Student: The target is a cupin domain-containing protein from the Terrabacteria group, possibly just one domain of it: MMFKKIIIPKEELQFRQDGFDNKYLINEGSRAIGLFAISKNQEIPAQISAQDVCFFIIEGNIEVMLDDKNFNMKEGELLLIPKQTAYTVKMIEDTKFLTVRM

The starting design is a 77-residue minibinder: GLTEKELKTLEKYAKRFKKKLEKSPDPKRRNFYASLSNEQLKGLVAGWSKESIELFIKYGNLTEKQKKFLREVRDEQ

The two are predicted to dock like this:
Amino acid sequence: MMFKKIIIPKEELQFRQDGFDNKYLINEGSRAIGLFAISKNQEIPAQISAQDVCFFIIEGNIEVMLDDKNFNMKEGELLLIPKQTAYTVKMIEDTKFLTVRM
Amino acid sequence: GLTEKELKTLEKYAKRFKKKLEKSPDPKRRNFYASLSNEQLKGLVAGWSKESIELFIKYGNLTEKQKKFLREVRDEQ
Repeated sequence: MMFKKIIIPKEELQFRQDGFDNKYLINEGSRAIGLFAISKNQEIPAQISAQDVCFFIIEGNIEVMLDDKNFNMKEGELLLIPKQTAYTVKMIEDTKFLTVRM
Repeated sequence: GLTEKELKTLEKYAKRFKKKLEKSPDPKRRNFYASLSNEQLKGLVAGWSKESIELFIKYGNLTEKQKKFLREVRDEQ
């Protein structure tokens, strides 16, 4: 709910000792924009989304596995994952990233 | 719903995830998801398919309380 304001995404998130930090900028049924900060070596479990998903790396480094291929992503890089695709995500470093579901 | 191929791939990756958790020498990594609050769990699985949530319940090394909560989240989505 931060319309009409400039947001600096990396300043919205703090790495946590226990768990992760997350914030949704939009979360409205079929569309969402989320911010996440997850520490090194953690993995997001396997998932499939009903919407197309965008991952954008604000800082850090992740590895995404889909179609039995590894995509290494670093700061400033963006990956589009089609709906109904299974994937996993591993934090290679402490990482802040943005997701869009659309 | 998901096709048989999509479900097979999802389960393959969920099992790989469980294996990696079990083999981690660091208890913080093995128990990372068991330490999450209900709010963190809900935020994590937002937009996931029901089948993805089901497999996370099965393979995510969660407490029974967390599994119960995620079944509610699954049923609301």

Where do they meet?

Tutor: The binder's first helix lies along target loops that include E43 to I48, D68 and Q84 to Y87. Its middle helices face target G19, F20 and Y24, and the following loop and fourth helix return to P45, Q47 and I48. The structures and binding effects here all come from computation, not measurement. Each variant is compared with the reference, the best design so far.

Student: What does G1A do at the binder's N-terminus?

Tutor: It is predicted to be harmless. Glycine only grazes target Q84, while alanine makes a backbone hydrogen bond to it. A chain end is probably too mobile to gain much from that, and the reference stays.

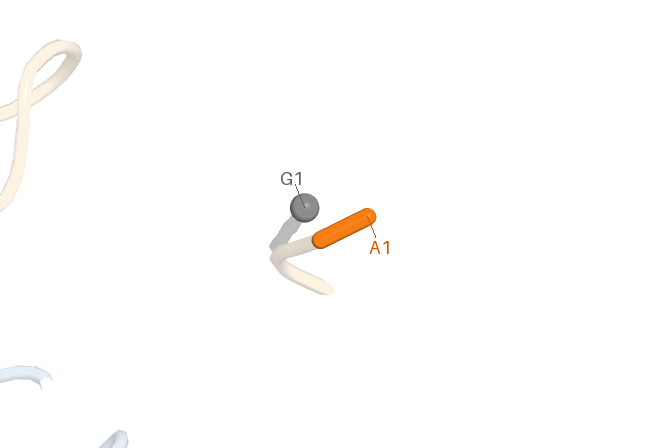
G1A, with the old side chain gray and the new one orange; target residues, blue in these close-ups, are too distant to appear here. Each close-up shows one of several predicted models, with close polar atoms joined by dashes; the text goes by what most predictions agree on, which may be fewer bonds.

Student: And R29K, in helix 2?

Tutor: Predicted binding is about the same. Arginine rests against target N41, and the shorter lysine hardly reaches it, so that contact seems to matter little. R29 stays.

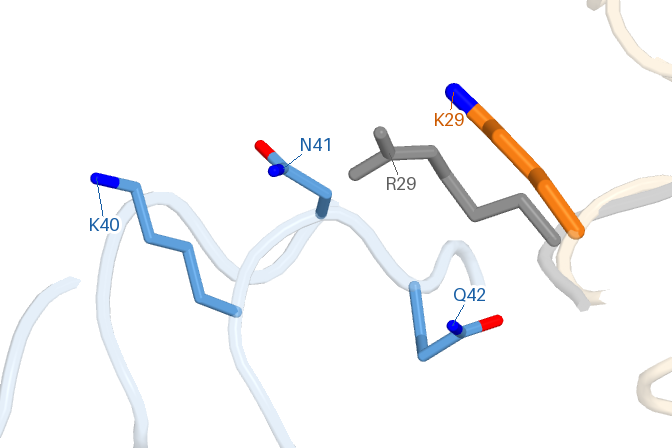
R29K beside target K40, N41 and Q42.

Student: How about L44M, in helix 3?

Tutor: The calculation has no real preference. Leucine lies against target F20, and methionine reaches both F20 and P45. Either hydrophobic side chain appears to suit this patch, and leucine is kept.

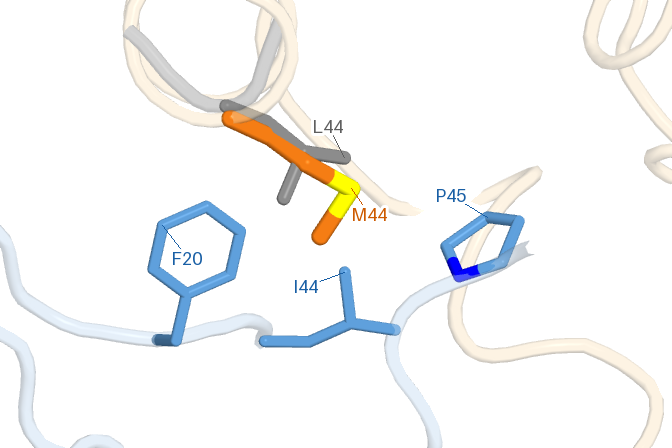
L44M with target F20, I44 and P45.

Student: What happens with L10F, in helix 1?

Tutor: It is predicted to weaken binding. Leucine nestles among target A46, Q47, I48 and A86. Phenylalanine keeps the first three but loses A86, suggesting that a flat ring fits this spot less well.

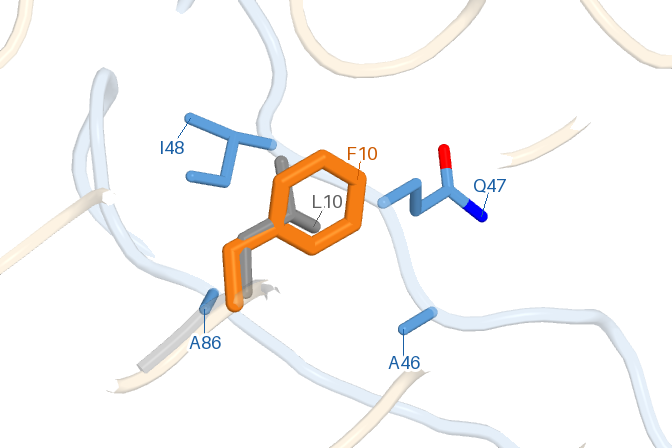
L10F among target A46, Q47, I48 and A86.

Student: What about S49Y+F56V, in the loop after helix 3 and in helix 4?

Tutor: That variant is expected to be a far weaker binder. In the reference, serine hydrogen-bonds to the backbone of target I48, and phenylalanine covers target P45. The variant has no reliable docked position, so its contacts are unknown, and this pair alone cannot tell us which swap is responsible.

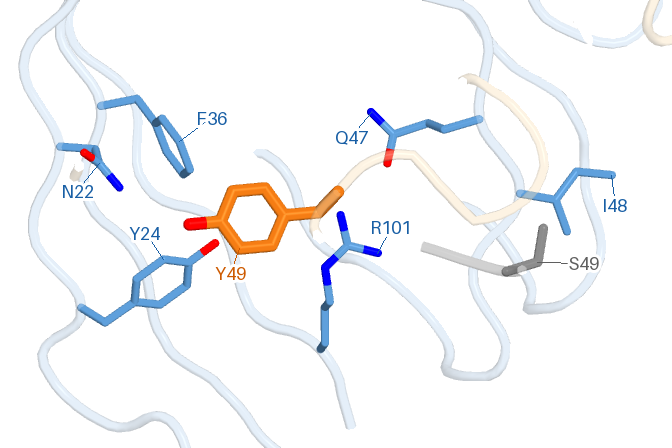
S49Y, with the variant laid onto the reference's pose, near target Y24, Q47, I48 and R101.

Student: What does Y13V do in helix 1?

Tutor: It is expected to reduce affinity. Tyrosine packs against target M65, A86, Y87 and T88, and hydrogen-bonds to D68 and the backbone of D67 and D68. Valine has neither the reach nor the hydroxyl, and touches only target A46. Binder T9 also loses target A86, and binder K12 its salt bridge to D68, so the tyrosine may position its neighbors too.

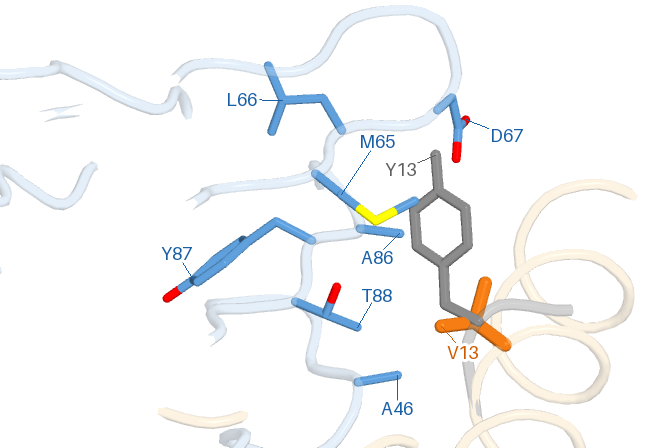
Y13V with target A46, M65, D67, A86, Y87 and T88.

Student: And S49Y alone?

Tutor: The calculation strongly disfavors it, again without a trustworthy pose. Serine sits close against target I48, backbone to backbone, where a large ring plausibly has no room. This swap is enough for a loss like the pair's, which leaves the effect of F56V unknown.

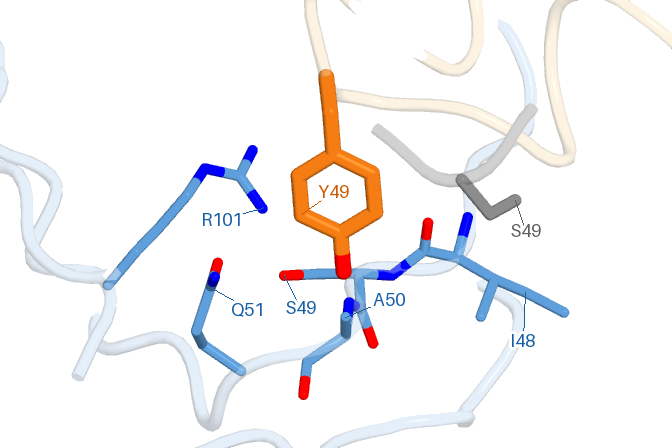
S49Y, with the variant laid onto the reference's pose, near target I48, S49, A50 and R101.

Student: How does F32T+G43H fare, in helices 2 and 3?

Tutor: The pair is predicted to be harmful. Phenylalanine covers target G19, F20 and Q42, whereas threonine keeps only Q42, with a hydrogen bond. Histidine replaces glycine's backbone bond to target Y24 with packing there and a bond to N22. Binder Y33 picks up target F20, but binder L36 loses G19. Lost cover or added bulk could each be the cause.

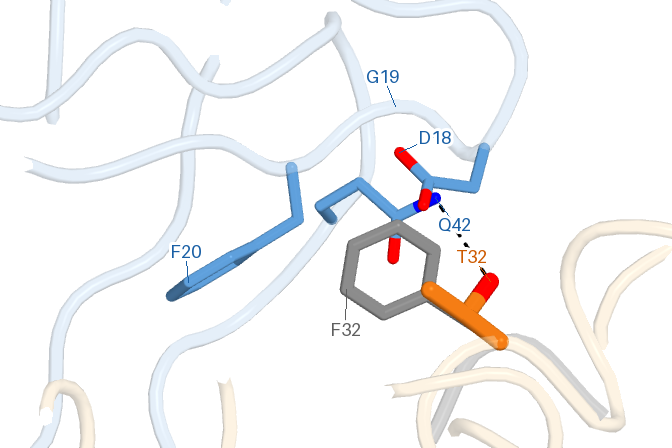
F32T beside target D18, G19, F20 and Q42.

Student: What about A46K, in the loop after helix 3?

Tutor: This one is predicted to strengthen binding. Alanine touches target Y24 and makes a backbone hydrogen bond to R101. Lysine keeps both, extends along N27 and A32, and hydrogen-bonds to N27 and the backbone of G29. Its long stem and terminal amine seem to use surface that a methyl cannot reach. This becomes the reference.

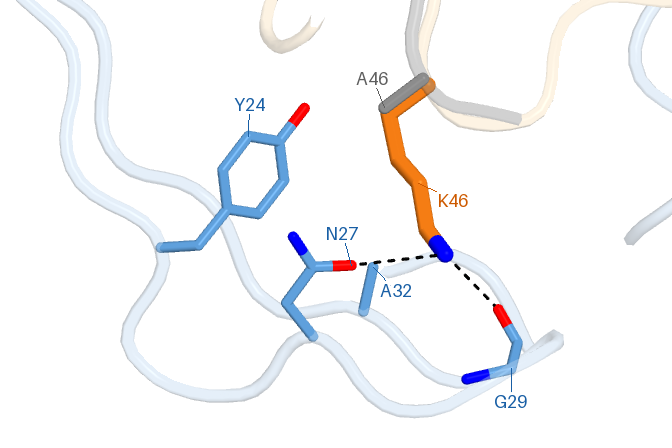
A46K with target Y24, N27, G29 and A32.

Student: With K46 in place, what does F32H do?

Tutor: It is predicted to be harmless. Histidine gives up packing on target G19 and F20, keeps Q42 and bonds to the backbone of D18, while binder Q40 gains a backbone bond to target N22. The polar gains may offset the lost packing. F32 stays.

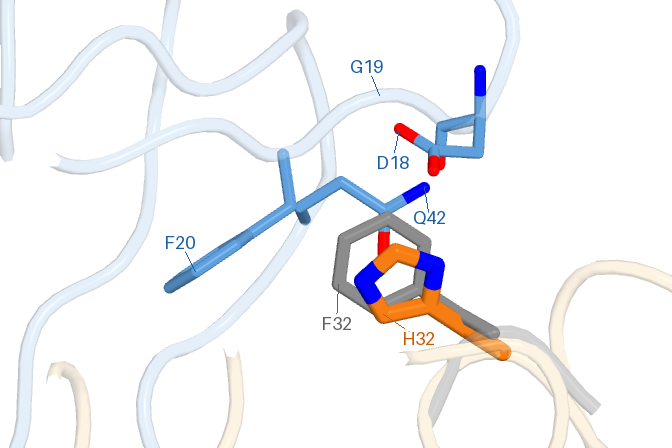
F32H beside target D18, G19, F20 and Q42.

Student: And E6Q, in helix 1?

Tutor: No real change in affinity is expected. In this reference, glutamate only brushes target I48 and Q84. Glutamine bonds to the Q84 backbone, while binder K46 loses its packing on target N27. E6 stays.

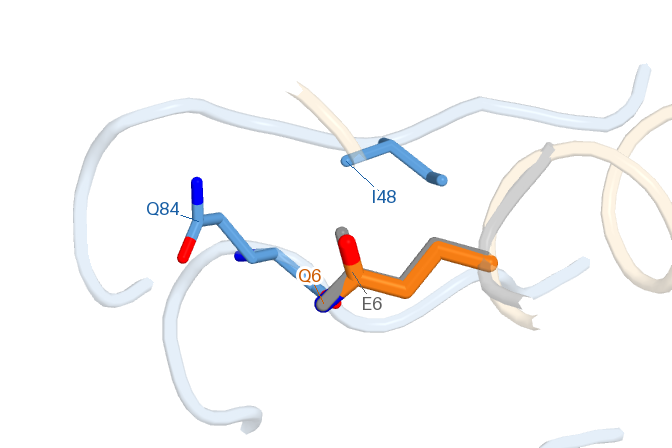
E6Q near target I48 and Q84.

Student: What does L2I do in the N-terminal loop?

Tutor: It is expected to enhance affinity. Leucine touches only target I48, but isoleucine, branching nearer the backbone, touches Q84 as well. Binder E6 gains a hydrogen bond to the backbone of target A86, despite coming close to the like charge of D67. The binder's tip appears better seated, and this is the new reference.

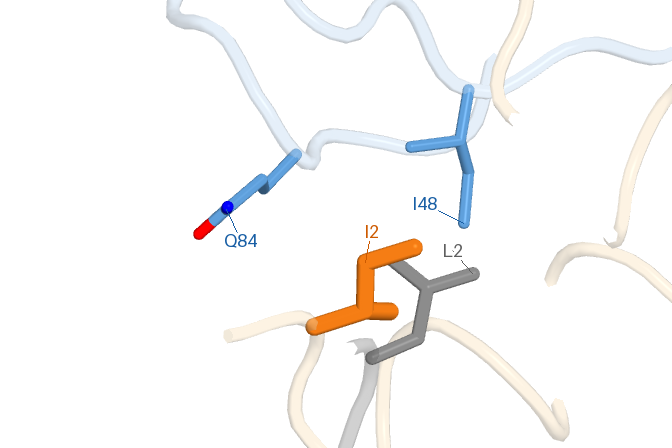
L2I with target I48 and Q84.

Student: What if E6Q is made on this reference?

Tutor: Now it is disfavored by the calculation. Glutamine removes the like-charge pairing with target D67, but trades the A86 backbone bond for packing and a backbone bond at Q84, and binder I2 loses Q84. The swap probably costs more here because it undoes an arrangement that the earlier reference lacked.

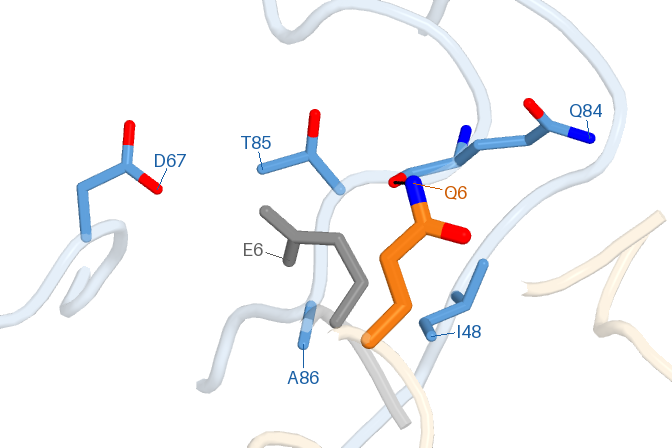
E6Q among target I48, D67, Q84, T85 and A86.

Student: How about K20F+W48I, in helix 1 and the loop after helix 3?

Tutor: That variant is expected to be a stronger binder. Lysine's salt bridge to target E43 gives way to phenylalanine packing on Q42 and E43. Tryptophan touches target P45 and Q47 and hydrogen-bonds to Q47, while isoleucine only packs on Q47. Binder R16, F17 and L44 gain packing on target M65, I44 and P45 respectively, though binder S49 loses one bond to target I48. Closer packing may outweigh the lost polar contacts, but neither swap can be credited alone. Both enter the reference.

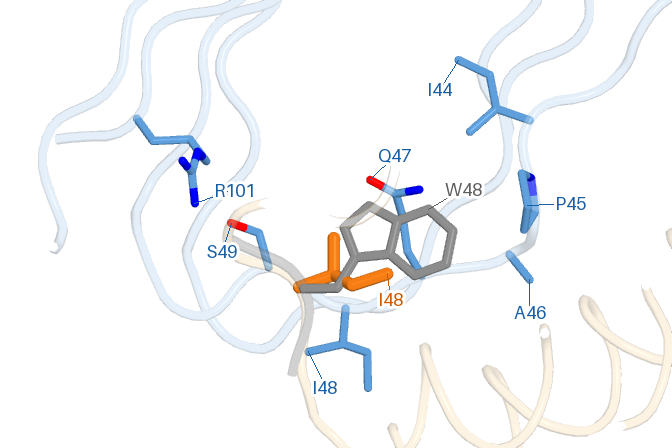
W48I with target I44, P45, A46, Q47, I48 and R101.

Student: And S49V?

Tutor: It is predicted to be harmless. Valine keeps serine's backbone pairing and packing with target I48 and adds A50. Binder L44 gains a backbone bond to target Q47, while binder S52 loses its packing there. Given the tyrosine result, size seems more important than the hydroxyl. Serine stays.

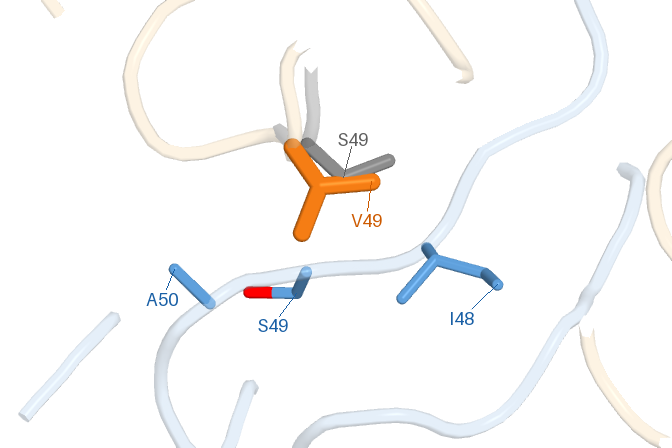
S49V beside target I48, S49 and A50.

Student: What does R29M+G43P do?

Tutor: Together they are predicted to weaken binding. Methionine replaces arginine's bond to the backbone of target N41 with packing on N41 and Q42. Proline touches target N22, Y24 and F36, but glycine's backbone bond to Y24 disappears. Farther away, binder Y13 gains target L66 but loses a bond to D68, and binder F17 loses target I44 and P45. Proline may shift the binder, though its effect is not isolated.

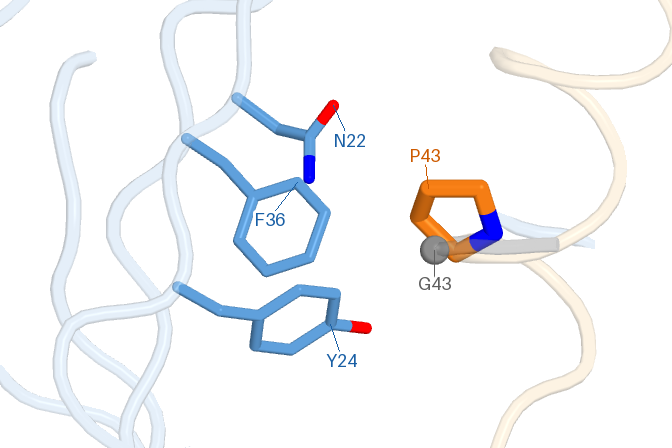
G43P with target N22, Y24 and F36.

Student: What about G1T?

Tutor: The calculation is about neutral on it. Threonine, like glycine, only skims target Q84, and binder I2 loses its contact there. As with alanine, the first residue seems to matter little, so glycine remains.

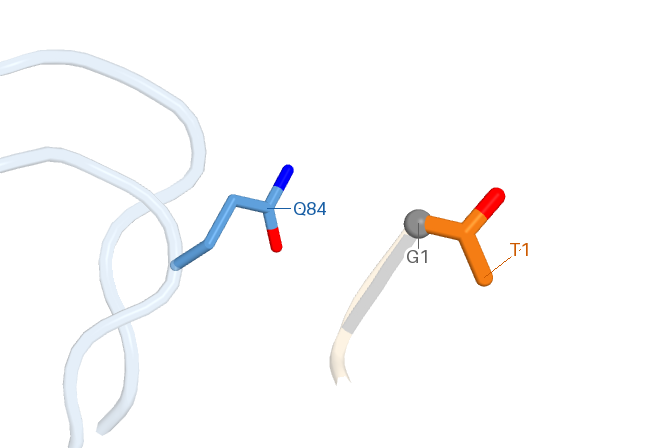
G1T near target Q84.

Student: And L10E+F17H, both in helix 1?

Tutor: They are expected to reduce affinity sharply. Glutamate keeps leucine's contacts with target A46, Q47 and I48 and bonds to the I48 backbone. Histidine keeps target E43 but loses phenylalanine's I44 and P45. Binder L44 gains contacts, yet binder Y13 loses a bond to target D68, binder F20 loses E43, and binder S49 loses packing on I48. Partly burying a charge and uncovering a hydrophobic patch could both be costly, and the pair does not separate them.

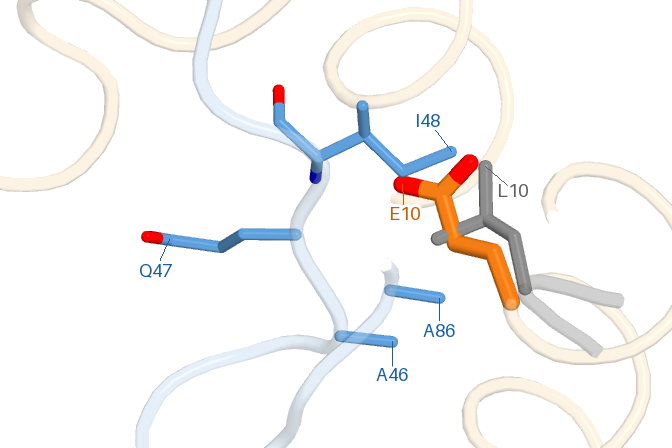
L10E among target A46, Q47, I48 and A86.

Student: Which design is best overall?

Tutor: The one carrying L2I+K20F+A46K+W48I. It is expected to be a far stronger binder than the start, and its interface is predicted with confidence: GITEKELKTLEKYAKRFKKFLEKSPDPKRRNFYASLSNEQLKGLVKGISKESIELFIKYGNLTEKQKKFLREVRDEQ

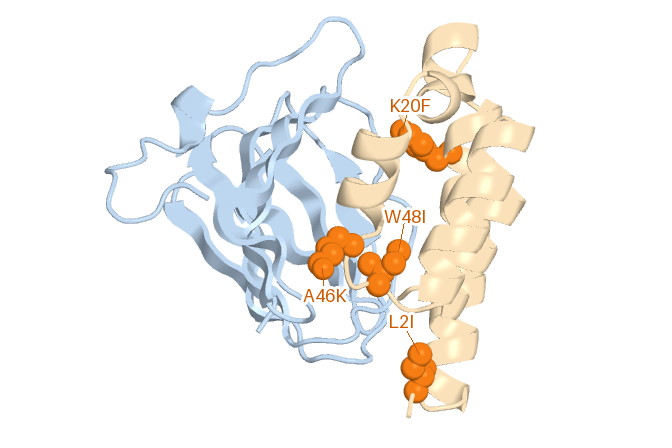
The final complex, with the target pale blue, the binder pale orange and the side chains that differ from the start as orange spheres.

Student: So what does this target want from a binder?

Tutor: The predictions favor hydrophobic cover along target P45 to I48, with well-placed hydrogen bonds around it. In the binder's first helix, they favor leucine at 10 and tyrosine at 13, whose ring and hydroxyl span target M65, T88 and D68. Binder F17, Y33, L44 and F56 surround target P45, although only 44 is tested alone, and it accepts methionine.

At the edges, they favor lysine at binder 46, reaching target N27 and G29, and isoleucine at 2 together with glutamate at 6. Phenylalanine at 20 and isoleucine at 48 are favored as a pair. Position 49 does well with a small side chain, serine or valine, that preserves backbone pairing with target I48. Position 1 is tolerant, 29 accepts lysine and 32 accepts histidine.

The calculation argues against a bulky ring at binder 49, phenylalanine at 10, valine at 13, and making 10 and 17 polar together. Glycine looks the safer choice at 43, though both of its disfavored replacements come with a second swap.